Q: How can a small protein grip a surface that mixes greasy helices with an extended strand carrying charged side chains? The target is a transglycosylase SLT domain-containing protein from an uncultured Caudovirales phage, and the binder has 74 residues.

Target: MVVSIVTSLFTQAINPTPAIPELVIYKERPPLMQVDHKELARELLSKKDFKCFSYVMSKESAWKNKKNPHSSAAGVGQLLDSTYENLGMKRSKSEVAQTIAALAYIGRKYGNGGACAAALHFRKFNWY

Starting binder: MTIEELALRFNRLDDKADQVRALVAQALADSGADPNAEVDVFFTGDGGLGVWYNESNFTPENLAKLERDLQKLA

Predicted structure:
């Protein structure tokens, strides 16, 4: 189910689906598997880019939803409130959503240099 | 679809999931149920949300209201 959920999200992104109910109330409890946000990043990125991205996420948060006590930086990517505003996104408690937001930020800021440009910047300045 | 477009779509669904959790939590509280009663909110395989809760935790009145409130979110 976890692999199917990730695959379905990508399939929906590429092939728009017809109108469907957005919320379904289940009468029987389905077996659930949580989506692993680190594995999602591994699937989305080349091996090289994932290594670079993982370095930054490991340093920023140990891949966890953390709050910085001294700024608005929070989540897996330690993104600022202003970063979410610039991306047009709402801050989320979901580590998957936080990971995707960090990828979007890196893409916007570093362009073709990607996660490895972000990692290089982090090594030099201790932020990305 | 770009990473940004994917991120925006996921962000909207995740926000709606929080709204679903809040509605279920309120209905549990209104019914005098255990605040730690099990509730599952999850992404479906076709890009939507699913919710499961044990109906026995709710009074019939509050279950009916919860179902109406969830329908308004759909």
């Amino acid at each position: 189910m976890v692999v199917s959920i990730v695959t379905s999200l990508f399939t929906q992104a590429i092939n728009p689906t017809p109108a469907i109910p957005e919320l379904v109330i289940y009468k029987e409890r389905p077996p659930l598997m949580q989506v692993d946000h680190k594995e999602l990043a591994r699937e989305l990125l080349s091996k090289k880019d994932f290594k670079c991205f993982s370095y930054v996420m490991s340093k920023e948060s140990a891949w966890k939803n953390k709050k910085n006590p001294h700024s608005s930086a929070a989540g897996v990517g330690q993104l600022l409130d202003s970063t979410y505003e610039n991306l047009g996104m709402k801050r989320s408690k979901s580590e998957v959503a936080q990971t995707i937001a960090a990828l979007a930020y890196i893409g916007r800021k570093y362009g073709n240099g990607g996660a490895c440009a972000a990692a290089l910047h982090f090594r030099k300045f201790n932020w990305y | 679809m770009t990473i940004e477009e994917l991120a925006l779509r996921f962000n909207r669904l995740d926000d709606k999931a929080d709204q679903v959790r809040a509605l279920v939590a309120q209905a549990l509280a209104d019914s005098g149920a255990d605040p730690n009663a099990e509730v599952d909110v999850f992404f479906t395989g076709d890009g939507g949300l699913g919710v499961w809760y044990n109906e026995s935790n709710f009074t019939p009145e509050n279950l009916a209201k919860l179902e109406r409130d969830l329908q308004k979110l759909a």

A: It must cover hydrophobic patches while finding partners for charges and backbone groups. The starting binder lays its first helix against the target's helices and pairs its second strand with target residues 22 to 26. All structures and outcomes here are computed, not measured.

Q: The first round mutates the starting binder with R9M and G50N. What is the expected effect on binding?

A: A large predicted drop. Helix residue R9 hydrogen-bonds to target Q12, while strand residue G50 grazes target L23, V24 and Y26. The variant has no reliable pose, leaving either mutation suspect.

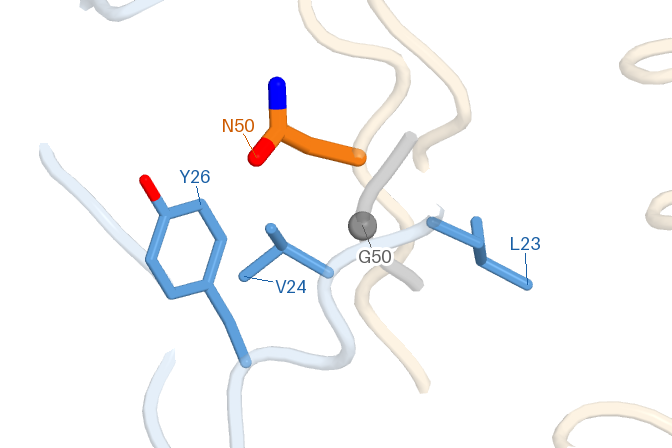
G50N near target L23, V24 and Y26, with the old side chain gray, the new one orange and the target blue. These views use one predicted model apiece and draw its polar contacts as dashes; only those that persist from model to model count as bonds in the text.

Q: Say whether W52A raises binding.

A: It doesn't; predicted binding falls. In the second strand, W52 rests against target Y26, E28 and R29. Alanine hardly reaches them, suggesting that the broad ring supplies useful packing.

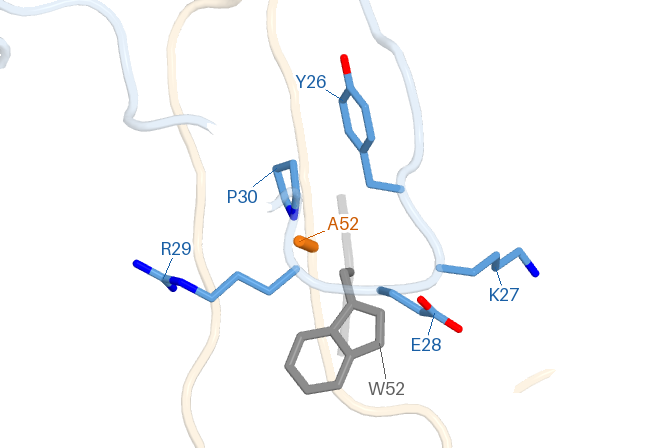
W52A beside target Y26 through P30.

Q: Are N11P, D15E and W52F together deleterious?

A: Yes, severely in the prediction. Binder N11 contacts target M89 and the K90 backbone, D15 forms a salt bridge with target K90, and W52 covers the target strand. No dependable pose remains. Proline may disrupt the helix, but its effect is not isolated.

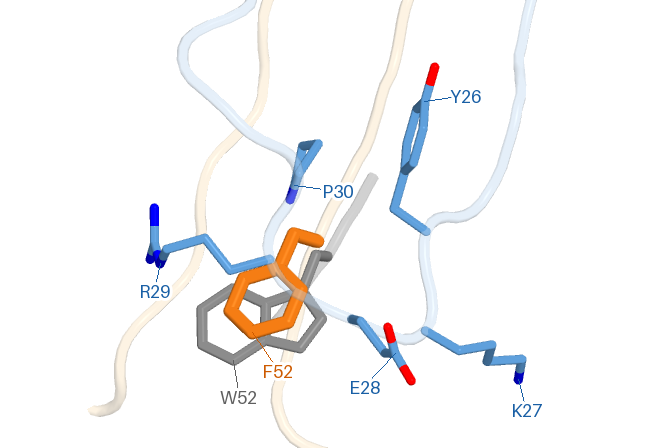
W52F beside target Y26 through P30.

Q: Does N11D strengthen or weaken the complex?

A: It weakens the modelled complex. Aspartate scarcely touches target M89 and K90. Unlike asparagine, it cannot donate a side-chain hydrogen bond, which probably explains the lost link to the target backbone.

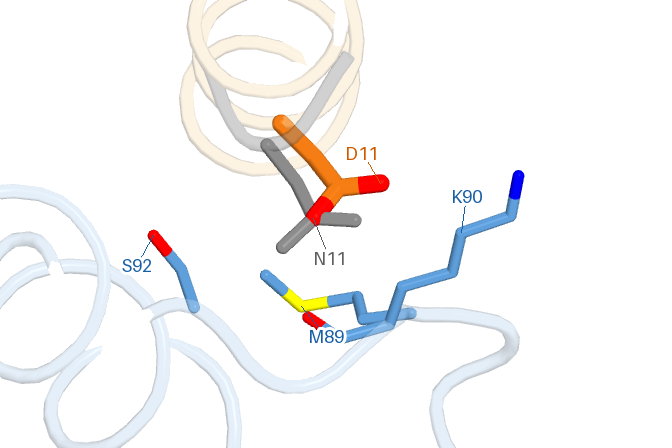
N11D near target M89, K90 and S92.

Q: Any binding benefit from R9P?

A: None; it is a predicted liability. The hydrogen bond to target Q12 disappears, and proline only brushes target L9. Binder N11, R12 and D15 also lose contacts, consistent with a disturbed helix.

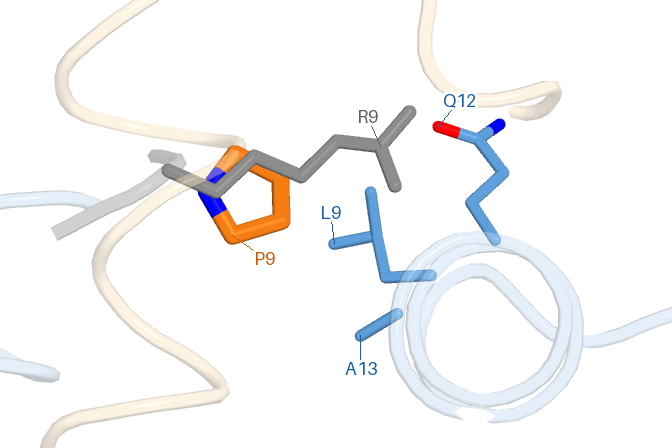
R9P near target L9, Q12 and A13.

Q: What should G45D do to binding?

A: It is expected to enhance it. This first-strand position keeps its backbone hydrogen bond to target S8 and now packs against target V3, so added surface may matter more than charge. G45D enters the working design, the basis for further mutations.

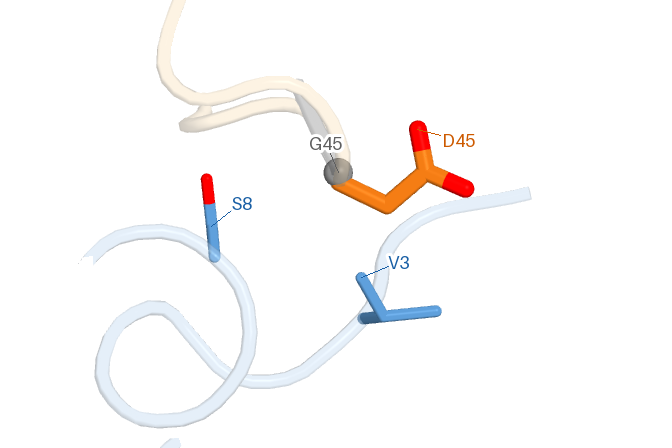
G45D with target V3 and S8.

Q: Does D14E raise binding?

A: No, it lowers predicted binding. Both acids hydrogen-bond to target S92, but binder N11, K16 and D46 lose contacts. The longer side chain may nudge the helix out of place.

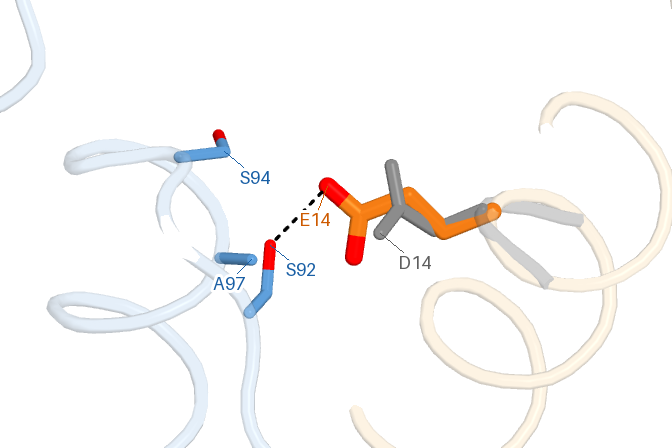
D14E near target S92, S94 and A97.

Q: Is D14K deleterious?

A: Yes, the predicted loss is large. Lysine replaces the acid that hydrogen-bonds to target S92, and no trustworthy pose emerges. This arrangement may need a short hydrogen-bond acceptor.

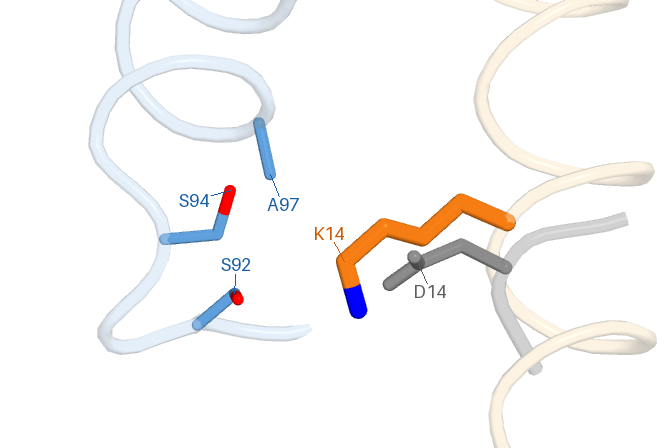
D14K near target S92, S94 and A97.

Q: Do L8F and A74S strengthen or weaken the complex?

A: They strengthen it in the model, and both join the working design. Helix residue L8 packs against target M89, and the larger phenylalanine also covers target G88. Binder position 74 barely meets target L23 either way. Binder D14 trades target S92 for the K93 and S94 backbone. The ring is a plausible contributor, though not isolated.

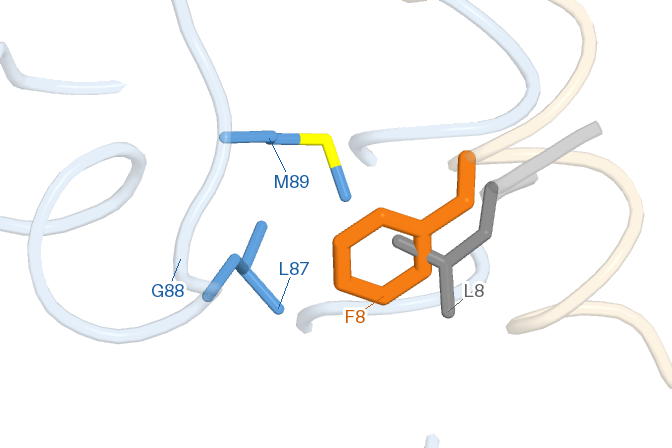
L8F against target L87, G88 and M89.

Q: Any benefit from D15E with W52Y?

A: None; predicted binding declines. Binder E15 touches target K90 but lacks aspartate's salt bridge. Y52 keeps the tryptophan's partners and adds target K27, which evidently does not rescue the pair.

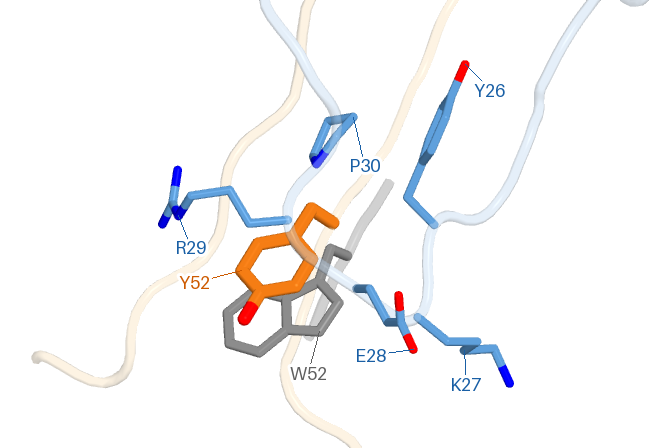
W52Y beside target Y26 through P30.

Q: What is expected from T44V, G47F and N57D?

A: Much weaker predicted binding. Strand residue V44 touches target Y26 as threonine does. In the binder's loops, G47 grazes target L9 but F47 finds no stable partner, and position 57 has none either way. Binder R9 and F10 lose hydrophobic contacts, with no clear single cause.

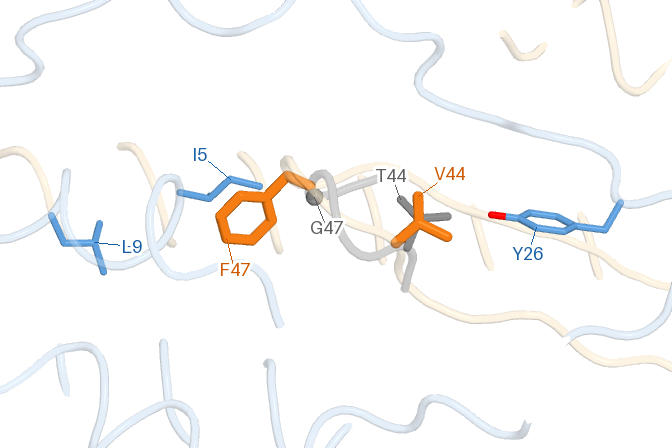
T44V and G47F near target I5, L9 and Y26.

Q: Say whether D18Y with F43I raises binding.

A: It doesn't; predicted binding drops sharply. Helix residue D18 forms a salt bridge with target K93, whereas tyrosine makes no lasting contact. Strand residue F43 packs against target S94 and V96, whereas isoleucine only skims target S8. Lost charge and lost reach could both matter.

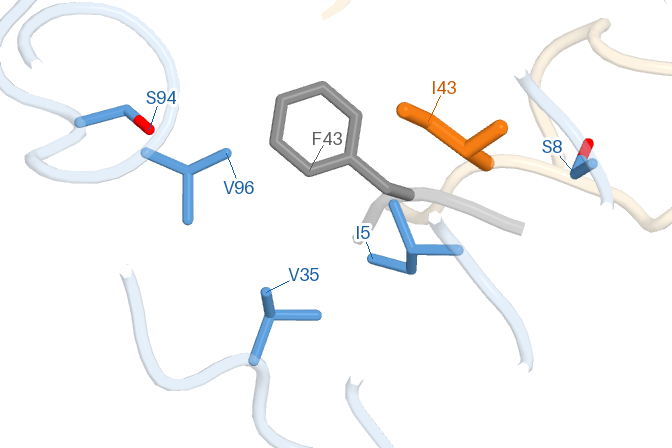
F43I near target I5, S8, S94 and V96.

Q: Are L6M, D15E and W52F deleterious?

A: Yes, strongly in the prediction. Binder M6 retains target L9 and L44, E15 retains the bridge to target K90, and F52 trades target P30 for K27. Binder D14 loses its hold on target K93 and S94, but these contacts hardly explain so large a fall.

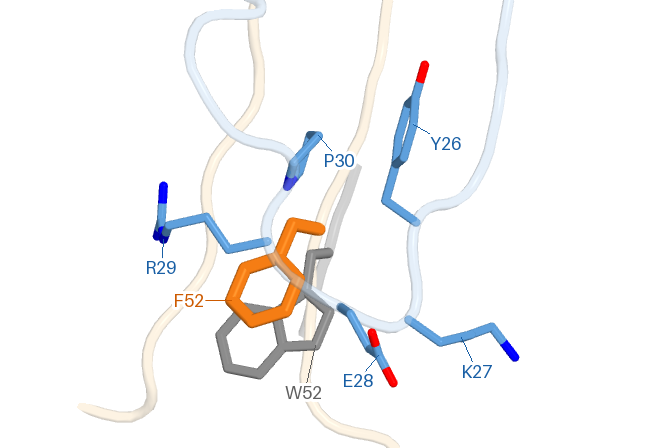
W52F with target Y26 through P30.

Q: Do F8L and F43W strengthen or weaken the complex?

A: They weaken the modelled complex. Binder L8 keeps target M89 but gives up G88, and W43 keeps target V96 but gives up S94. Phenylalanine's shape may suit both sites better, though the effects cannot be separated.

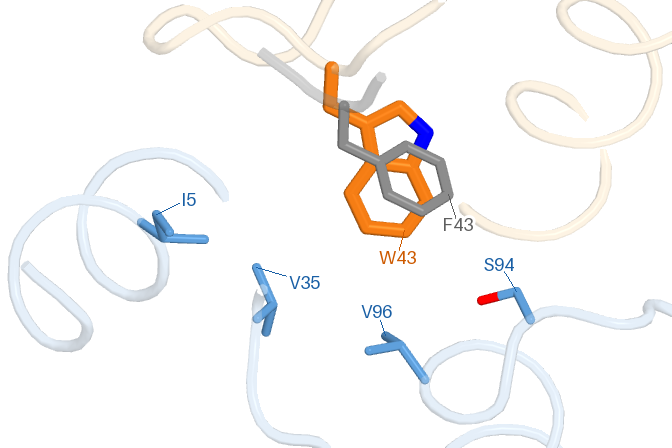
F43W near target I5, V35, S94 and V96.

Q: Any benefit from D14K in the current working design?

A: None; it is a major predicted liability. Binder D14 now hydrogen-bonds to the target's K93 backbone and to S94. Lysine cannot accept such bonds, which may be why no reliable pose forms.

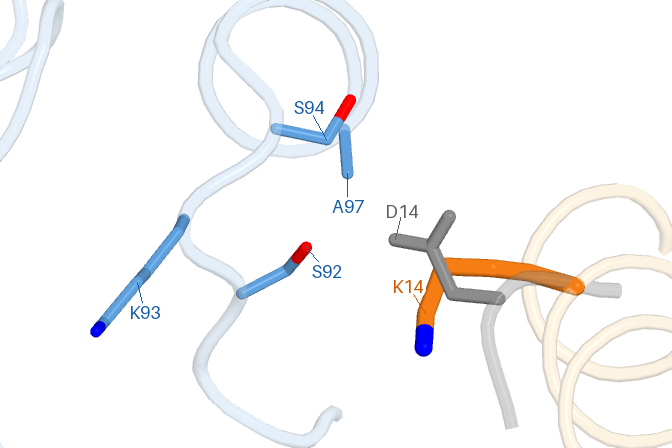
D14K near target S92, K93, S94 and A97.

Q: What is the expected effect of F8M, R9G and F10W?

A: They are expected to diminish binding greatly. Binder M8 loses target G88 and M89, and G9 only grazes target L9, where arginine packs. W10 keeps target L9, V96, A97 and I100 but loses I5. Glycine may also loosen the helix.

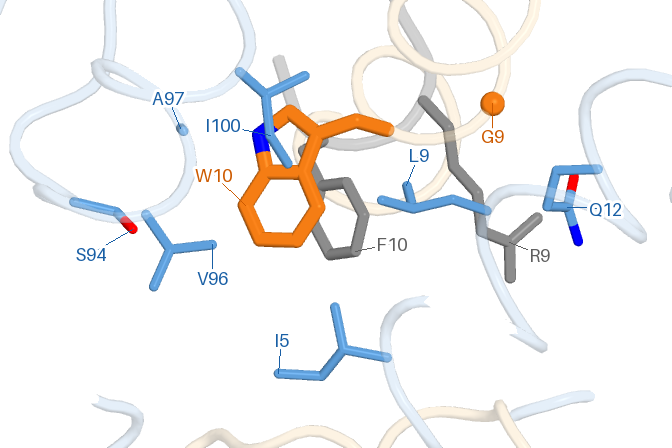
F10W and R9G near target I5, L9, Q12, V96 and I100.

Q: Does E55Q raise binding?

A: It doesn't; predicted binding is about flat, so the working design keeps E55. This loop residue's salt bridge to target K27 fades to a faint contact with glutamine. The bridge seems to contribute little, perhaps because water competes for both charges.

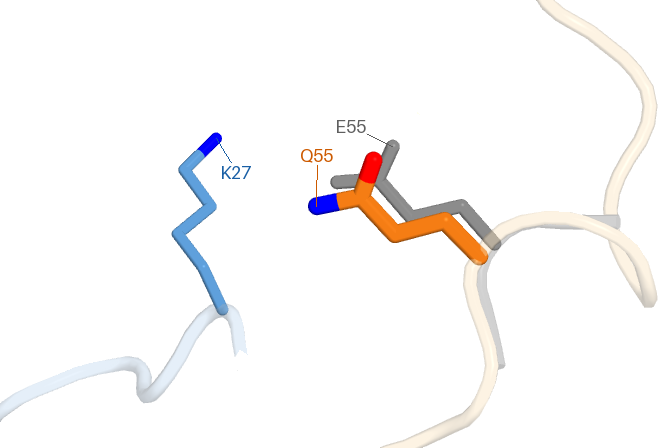
E55Q beside target K27.

Q: Are F10L, D40W and L70K deleterious?

A: Yes, severely in the prediction, with no credible pose. Binder F10 sits among hydrophobic target residues including V96 and I100, D40 pairs with target R29, and L70 covers target L23 and I25. Shrinking the first, removing the second's charge or charging the third could each hurt.

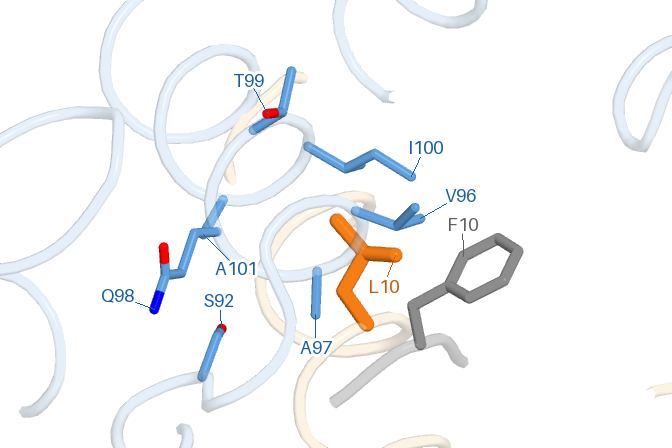
F10L laid onto the earlier design's pose, near target V96, A97 and I100.

Q: Do D14K, T44V and G47F together strengthen or weaken the complex?

A: They strengthen the predicted complex and join the working design. The pose shifts. Binder K14 packs against target V96 in place of aspartate's hydrogen bonds, V44 moves from target Y26 to V6, and F47 goes from glycine's faint contact with target L9 to packing against L44. Binder I3 gains target L45, D49 and G107. D14K alone fares badly, as do the other two alongside N57D, so the gain probably depends on the combination and its new pose.

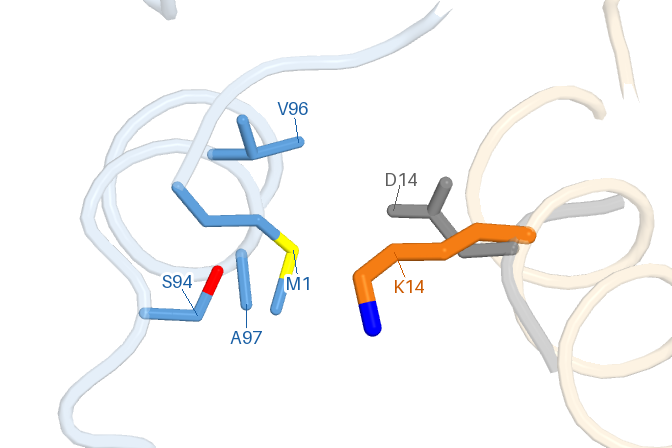
D14K with the old binder laid onto the new pose, near target M1, S94, V96 and A97.

Q: Which design is best overall?

A: That last one, carrying L8F, D14K, T44V, G45D, G47F and A74S. It has a confidently modelled interface and far better predicted binding than the start.

Final binder: MTIEELAFRFNRLKDKADQVRALVAQALADSGADPNAEVDVFFVDDFGLGVWYNESNFTPENLAKLERDLQKLS

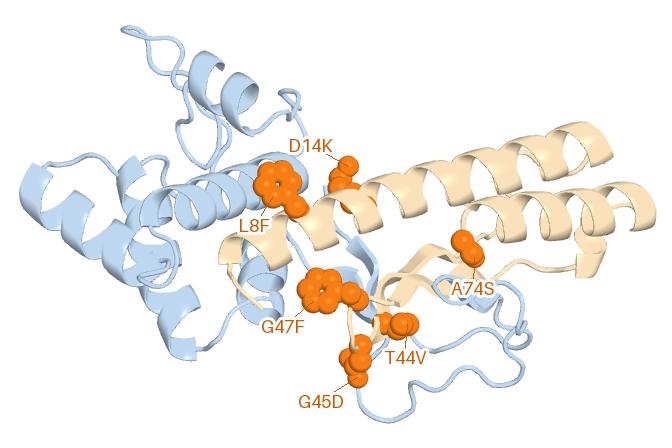
The final complex, with the target pale blue, the binder pale orange and side chains that differ from the start as orange spheres.

Q: What does this target want from a binder?

A: The predictions favor a hydrophobic helix face beside paired strands. Binder I3, L6, A7, F8 and F10, with loop residue F47, cover the target's helical surface, including L44, M89, I100 and L103. Binder F43 pairs through its backbone with target S4 and V6, and binder L49 and V51 do so with target E22, V24 and Y26. Aromatic binder residues F42 and W52 cover target Y26 and its neighbors, while binder L70 covers target L23 and I25. Binder E4, K16, E38 and D40 supply opposite charges to target R108, E22 and R29; the charge on binder E55 appears dispensable.

The predictions argue against proline in the first helix, a small side chain at binder position 52, and aspartate in place of binder N11. Binder position 14 depends on context: aspartate suits the earlier pose, and lysine is favored only alongside V44 and F47.